# Reviewing a nanobody against a TonB C-terminal domain-containing protein

Target, a TonB C-terminal domain-containing protein from Paremcibacter congregatus: MMNIKHMIKIAVATALISLPFVSVNSASANEVADWQGKVGQKIAKKQIYPRSAMRKEIEGSAKIKVSIARTGEIKNFEMIEKTGHDVLDQEVPKLMDRLNPLPTPPASLTDDQLSFVMPISWRLQ

Starting design, a 113-residue nanobody (VHH): QVQLQESGGGLVQPGGSLRLSCAASGTTLSIWGMGWYRQAPGKERELVASILFDGRKIYAESVEGRFTISRDNVKNTLYLQMNSLKPEDTAMYYCRDIVTDSWGQGTQVTVSS

Backbone model:
Amino acid sequence: MMNIKHMIKIAVATALISLPFVSVNSASANEVADWQGKVGQKIAKKQIYPRSAMRKEIEGSAKIKVSIARTGEIKNFEMIEKTGHDVLDQEVPKLMDRLNPLPTPPASLTDDQLSFVMPISWRLQ
Amino acid sequence: QVQLQESGGGLVQPGGSLRLSCAASGTTLSIWGMGWYRQAPGKERELVASILFDGRKIYAESVEGRFTISRDNVKNTLYLQMNSLKPEDTAMYYCRDIVTDSWGQGTQVTVSS
């Protein structure tokens, strides 16, 4: 009986200690979503469909791991999933150069979130 | 042009559940970047949930633990599972493609006893 009271006190203290660590508020979530939208808009604006790929109806998708500075400068990138077509794969470094710098990330992104995977695709209608 | 069509809204009692769907069709420049927003009468449109382009999910604090966003890449459809609904969840719910900044027409969710 006495041990139950001590366990209850410990459980309450543990629950109170855990309360302060989650803070995903609507303002922070909006900032990250807006930033991703601006990145996507820049990709759409700077992306080029190579003319030879368009003529041959070559489509593909790549996944690019990108690391950026807090300023938005692209520090490095790695194509972790290639498109399967040389003509599209060769466009990726050119696109990265045209994208640099990315829009400045919000302060709510942590340092480890400044490395992320950016999917890029070339699709014909 | 990306076209977005929401469905699944309706009238539900407090504590109930609804599942919203957003079908995306048309020309797509990106394979990522969709989210759910809502607007209650007299309020600004606010983010409810979004999927980041690396697959991580973001939720507004007011819905965390109650709502779940997911995506079916084969059907190109975004979902929002809404559990433990409250009267303050009453709003018009919109699907958005973040990359093209495109919006659907919205689906009404009303939580009332």

The site combines a helical stretch of the target, roughly Ala29 to Ala44, with a strand running from Phe116 to Ser121. Numbering is sequential along each chain, with no antibody scheme applied. All structures and binding outcomes are computed estimates, untested by experiment. The starting design, which has no reliable modeled placement on the target, is the first running best.

## The binder's CDR loops

Variant W32R+V99N behaves in the model as a compromised binder. It replaces a CDR1 aromatic with a charged side chain and makes a small CDR3 hydrophobe polar. Neither it nor the start docks convincingly, so contacts cannot explain the decline.

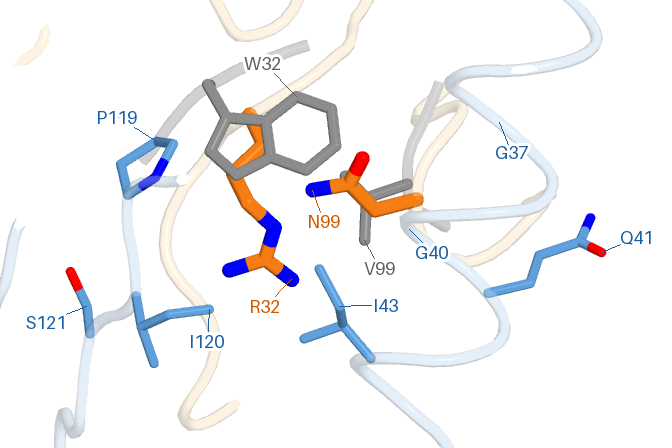
W32R+V99N near the target's Gly40, Gln41, Ile43 and Pro119, with old side chains gray, new ones orange and target residues blue. Each close-up shows one of several predicted models, with close polar atoms joined by dashes; only those that persist from model to model count as bonds in the text.

The I31L+F53S variant's predicted binding underperforms the running best. The CDR1 edit only moves a branch point, while the CDR2 edit removes a whole ring. Lost hydrophobic surface could matter, but there is still no dependable pose to check.

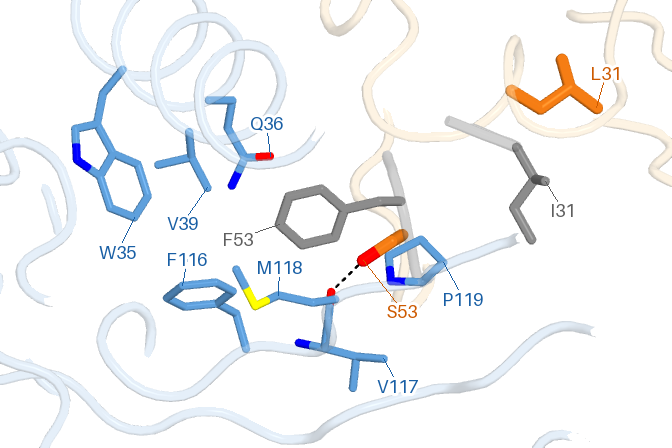
I31L+F53S with the target's Gln36, Val39, Phe116 and Met118.

The D54F+I58V variant's modeled engagement with the target likely fades. CDR2 trades an acid for an aromatic and loses a methyl group at 58. Its placement remains uncertain, leaving the cause open.

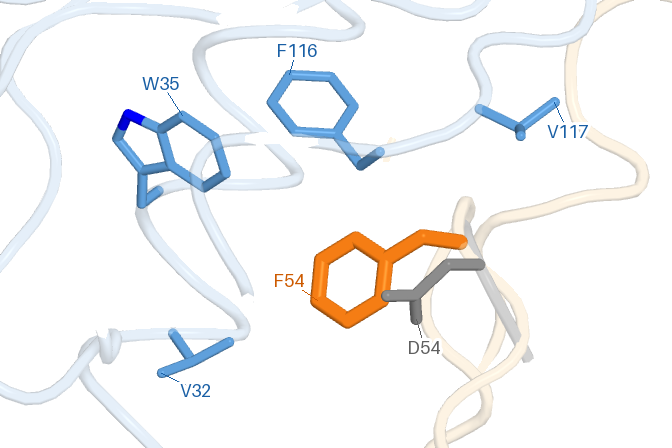
D54F with the target's Val32, Trp35, Phe116 and Val117.

With G33A+I58N, binding is expected to increase, and this variant becomes the running best. A well-defined pose appears, although the binder's Ala33 in CDR1 makes no consistent contact and its Asn58 in CDR2 only grazes the target's Ala29. The benefit may be indirect: alanine restricts the backbone more than glycine, and asparagine tolerates solvent better than isoleucine. Neither edit is tested alone.

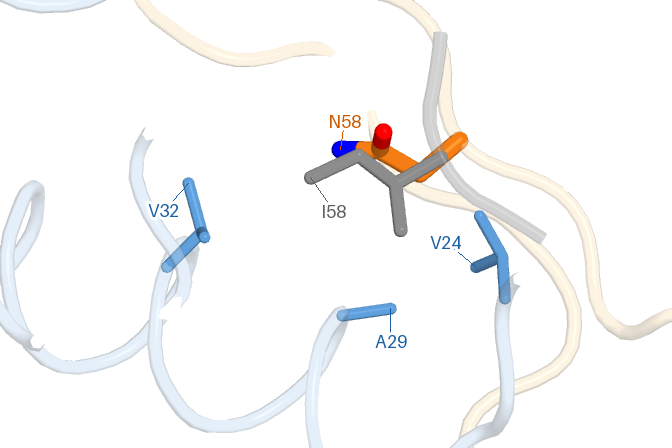
I58N with the target's Val24, Ala29 and Val32.

## Around the target's Asp34 and Gln36

Variant F53V+R96E behaves as a severely compromised binder in the prediction, with no settled pose. In the running best, the binder's Phe53 lies against the target's Gln36, Val39, Phe116, Met118 and Pro119, and its backbone hydrogen-bonds to Gln36. Arg96 in CDR3 forms a salt bridge with the target's Asp34. Valine probably underfills the hydrophobic patch, and glutamate would put like charges together.

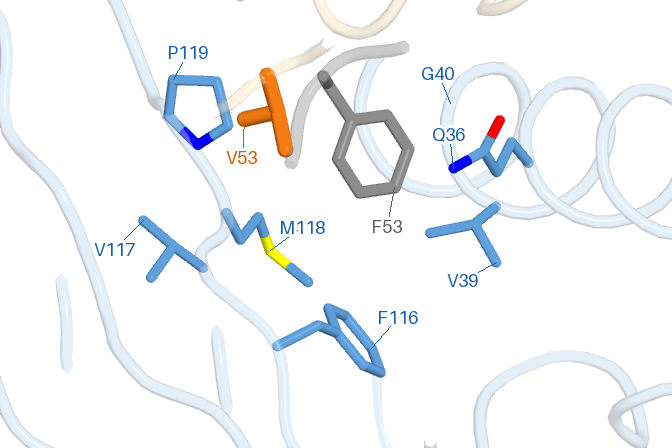
F53V with the target's Gln36, Val39, Phe116, Met118 and Pro119.

The D54N+R96K variant's predicted binding falls far below the running best, again without a credible pose. The binder's Asp54 had hydrogen-bonded to the target's Gln36. Asparagine can still form hydrogen bonds, and lysine keeps the charge that pairs with the target's Asp34, so arginine's geometry or aspartate's charge may matter.

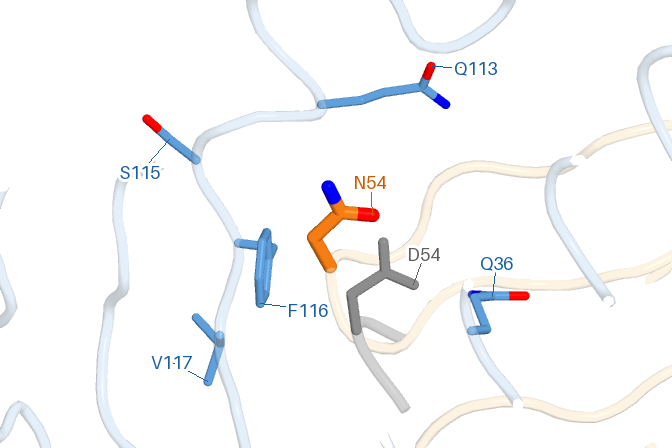
D54N with the target's Gln36, Gln113 and Phe116.

The G26A+L52M variant's computed engagement likely weakens. In CDR1, position 26 loses its backbone hydrogen bond to the target's Gln125. In CDR2, Met52 keeps leucine's contacts with the target's Val32 and Gln36 but drops the one with its Ala33. The pose shifts, parting the binder's Thr28 from the target's Gln125 and its Ile31 from the target's Gly40. Flexible methionine seems to offer nothing in return.

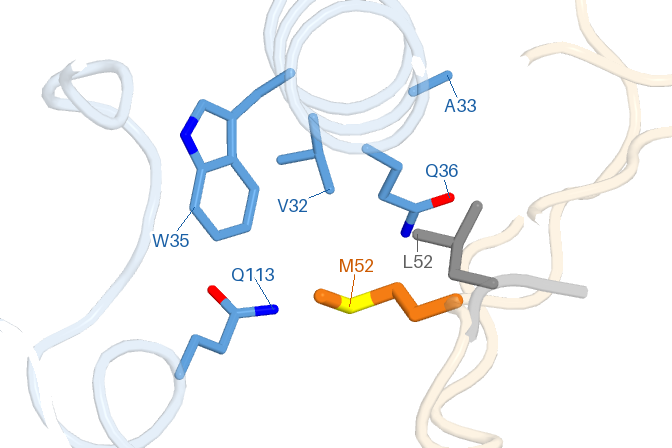
L52M with the target's Val32, Ala33, Trp35 and Gln36.

## The loops along the helix and strand

With T28D+I98G, binding is expected to stay about level with the running best, which is retained. The binder's Thr28 had rested on the target's Gln125, whereas Asp28 just brushes Ser121. In CDR3, Gly98 exchanges isoleucine's contact with the target's Ala33 for a backbone hydrogen bond to Gln41.

In the shifted pose, the binder's Leu47 meets the target's Ala33, and its Ile51 and Asn58 hydrogen-bond to the target's Gln36 and Ala29, respectively. The binder's Ile31 leaves the target's Gly40 and Pro119. Gains and losses appear to cancel.

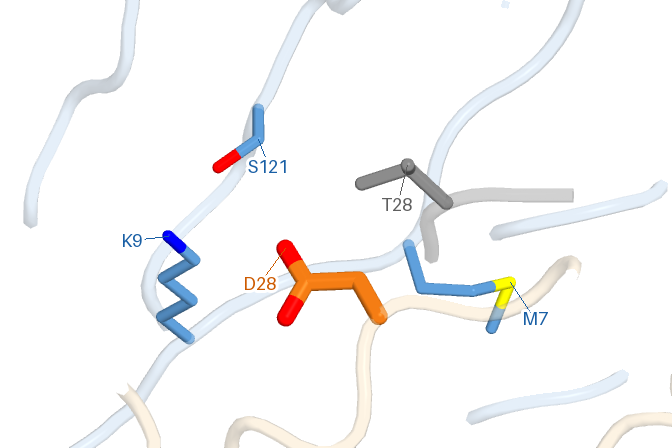
T28D with the target's Met7, Lys9 and Ser121, the old binder superimposed on the new pose.

Variant I31W+F53N behaves in the model as a much poorer binder and has no trustworthy placement. The binder's Ile31 had fitted against the target's Gly40, Ile43 and Pro119, where tryptophan may be too bulky. Asn53 would also bring a polar amide to the largely hydrophobic patch that phenylalanine covered.

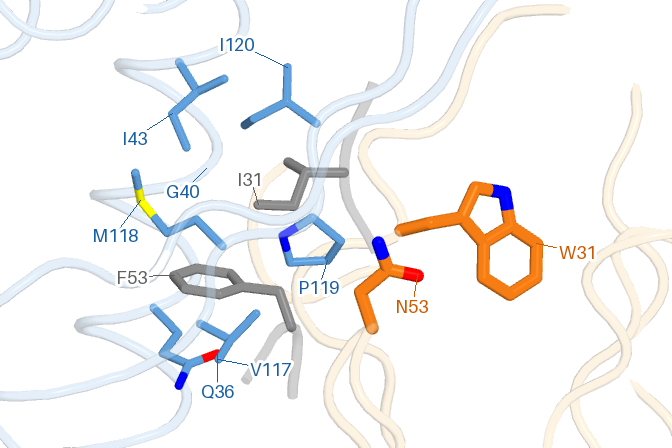
I31W+F53N superimposed on the earlier pose, with the target's Gln36, Gly40, Ile43, Met118 and Pro119.

The D54Y+R96G variant's predicted binding greatly underperforms the running best, and the pose becomes uncertain. The edits remove the side chains that bonded to the target's Gln36 and Asp34. Every replacement of the binder's Arg96 has accompanied a large drop, which suggests that it matters here, though none comes alone.

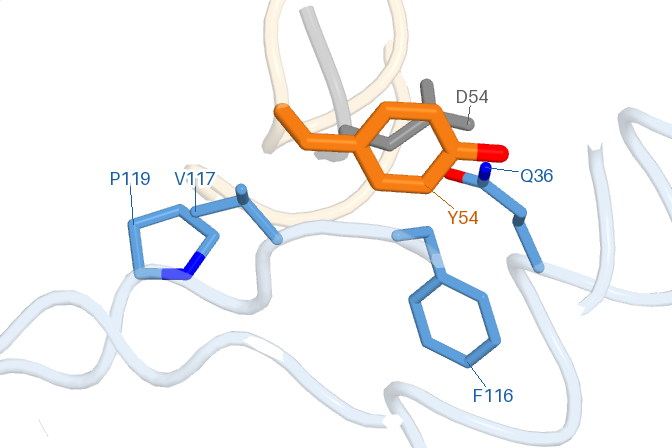
D54Y superimposed on the earlier pose, with the target's Gln36, Phe116, Val117 and Pro119.

The S30L+V99E variant's modeled engagement likely fades sharply, leaving no defined pose. Ser30 in CDR1 had only skimmed the target's Gln47, Pro119 and Ser121. The binder's Val99 had sat against the target's Gly40 and Gln41, with a backbone hydrogen bond to the latter. Glutamate may be costly to bury against the helix, or leucine may crowd the edge of the site.

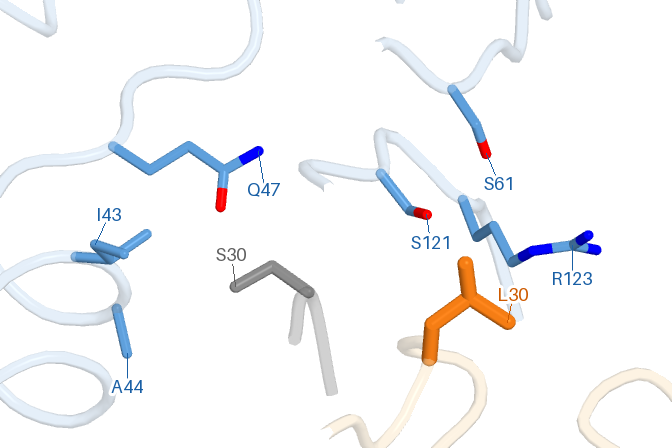
S30L superimposed on the earlier pose, with the target's Ile43, Gln47 and Ser121.

With R56Y+V99N, binding is expected to decrease steeply, and the model no longer places the binder reliably. Arg56 in CDR2 had leaned on the target's Gln113, where a rigid ring may fit less well. Position 99 again turns polar beside the target's Gly40, consistent with a preference for a nonpolar side chain there.

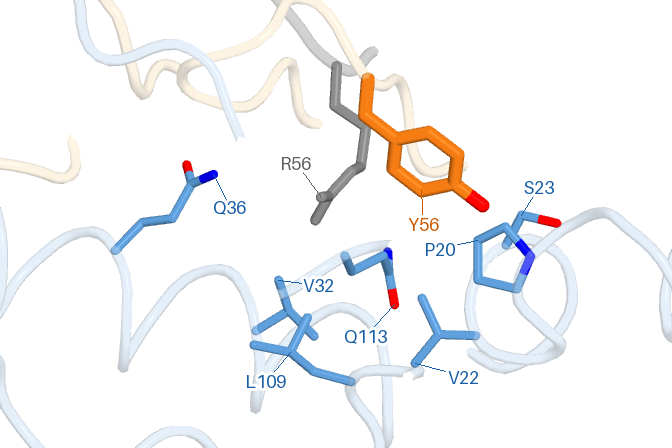
R56Y with the target's Val32, Gln36, Leu109 and Gln113.

Variant T28A+F53T behaves as a heavily compromised binder in the prediction, with no clear pose. Alanine shortens the side chain that touched the target's Gln125, and threonine replaces the ring that bridged helix and strand. The earlier tie included an edit at 28, so suspicion falls more on 53: this pose seems to depend on a ring covering that patch.

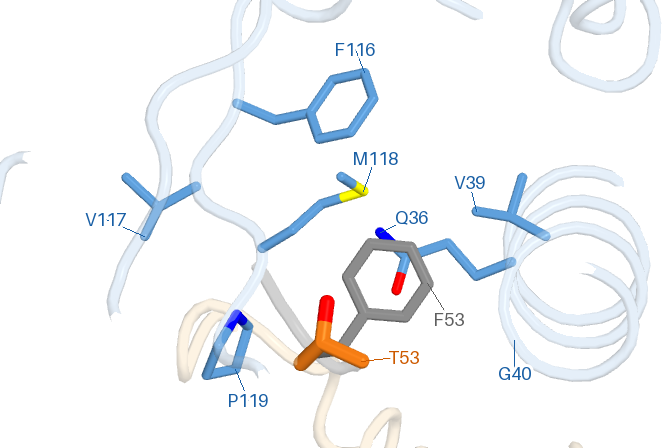
F53T superimposed on the earlier pose, with the target's Val39, Phe116, Met118 and Pro119.

The D54M+I98L variant's computed binding trails the running best by a wide margin, and its docking is unresolved. Methionine cannot reproduce the hydrogen bond from the binder's Asp54 to the target's Gln36, and leucine reshapes the contact with the target's Ala33. Glycine at 98 appeared in the tie, making 54 the likelier cause, though leucine could clash.

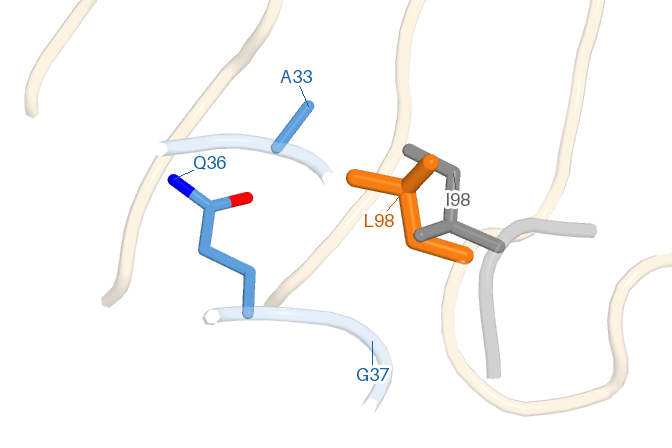
I98L with the target's Ala33, Gln36 and Gly37.

## CDR2 between helix and strand

The G26R+L52F variant's predicted engagement intensifies greatly, and it becomes the running best. The binder's Leu52 had touched the target's Val32, Ala33 and Gln36, while Phe52 reaches Trp35, Gln36 and Val39. As the pose shifts, the binder's Trp32 gains the target's Gly40 and Ile43, and the binder's Ala33 meets the target's Gln36.

The binder's Arg26 has no lasting contact, both CDR1 links to the target's Gln125 disappear, and the binder's Ile31 leaves the target's Gly40 and Pro119. G26A+L52M suffered similar losses without a gain, so the broad, rigid ring at 52 is a plausible driver, though it is not isolated.

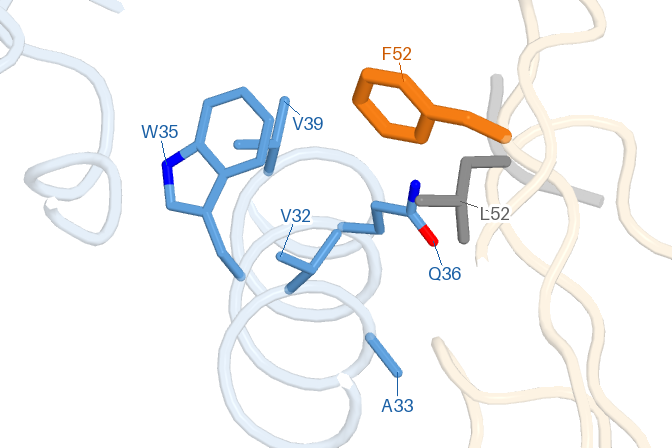
L52F with the target's Val32, Ala33, Trp35, Gln36 and Val39.

With F53G+R56L, binding is expected to increase again, and both edits are carried forward. The binder's Phe53 had covered the target's Ile43 and Phe116 through Pro119, while Gly53 only grazes Pro119. The binder's Arg56 had touched the target's Gln113 and hydrogen-bonded to the backbone there and at Ser115. Leu56 instead nestles against the target's Trp35, Gln113 and Phe116, with a backbone hydrogen bond to Gln36.

The binder's Ile31 gains the target's Pro119 and Ile120, and its Trp32 hydrogen-bonds to the Pro119 backbone, although its Phe52 leaves the target's Trp35. Earlier replacements of Phe53 all had leucine at 52. With phenylalanine there, the second ring may be dispensable, and removing it may let CDR1 approach the strand.

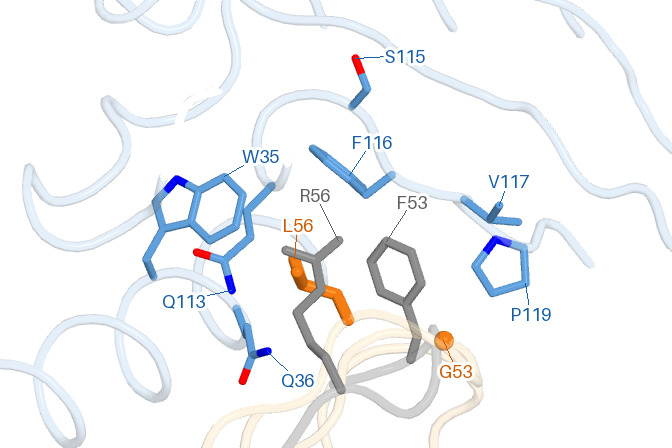
F53G+R56L with the target's Trp35, Gln36, Gln113, Phe116 and Pro119.

Variant I51W+D54E behaves in the model as a far weaker binder. In CDR2, Trp51 makes only glancing contact with the target's Gln36, as isoleucine did. The binder's Asp54 has by now formed a salt bridge with the target's Lys63, which Glu54 preserves while adding contact with Val117 and Pro119. However, the pose shifts: the binder's Ile31 loses the target's Pro119 and Ile120, and its Trp32 loses the target's Ala44. Either larger side chain could be displacing CDR1.

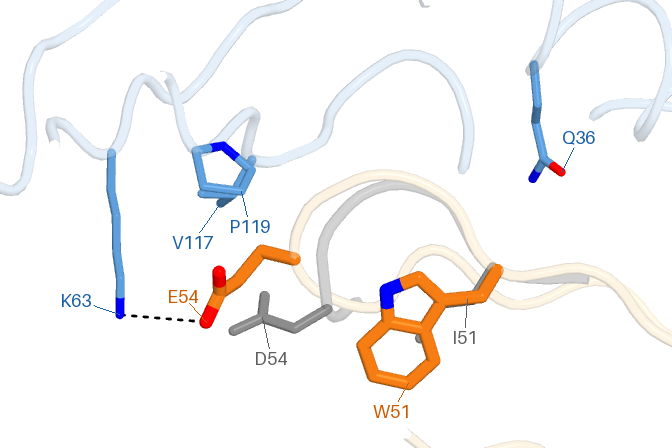
I51W+D54E with the target's Gln36, Lys63, Val117 and Pro119.

## The interface as a whole

The overall best design carries G26R+G33A+L52F+F53G+R56L+I58N. It has a confidently modeled interface and is predicted to bind far better than the start.

Final design: QVQLQESGGGLVQPGGSLRLSCAASRTTLSIWAMGWYRQAPGKERELVASIFGDGLKNYAESVEGRFTISRDNVKNTLYLQMNSLKPEDTAMYYCRDIVTDSWGQGTQVTVSS

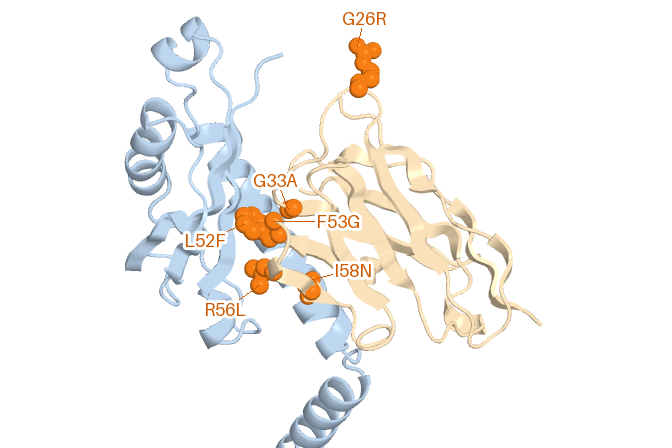
The final complex, with the target pale blue, the binder pale orange and side chains that differ from the start as orange spheres.

The predictions favor hydrophobic coverage between the target's helix and strand. The binder's Phe52 supplies an aromatic against the target's Gln36, Val39, Phe116 and Met118. Beside it, the favored combination is glycine at 53 and an aliphatic Leu56 against the target's Trp35, Gln113 and Phe116. In CDR1, Trp32 spans the target's Gly40, Ile43, Ala44 and Pro119, while the smaller Ile31 meets Pro119 and Ile120.

Along the helix, the models favor compact, mostly nonpolar side chains. The binder's Ala33 lies against the target's Gln36, Ile98 against Gly37, Val99 against Gly40 and Gln41, and framework Leu47 against Ala29, Asn30 and Ala33. Polar contacts complete the fit: the binder's Asp54 pairs with the target's Lys63, its Ser50 and Leu56 backbone bond to Gln36, its Asn58 to the Ala29 backbone, and its Val99 backbone to Gln41.

The predictions disfavor replacing the binder's Asp54, making 99 polar, placing tryptophan at 31 or 51, and removing the ring at 53 while 52 is still leucine. They also favor keeping Arg96, although its salt bridge is not among the final contacts. Every edit was tested in a pair, so these preferences are inferences that may hold only in the surroundings where they arose.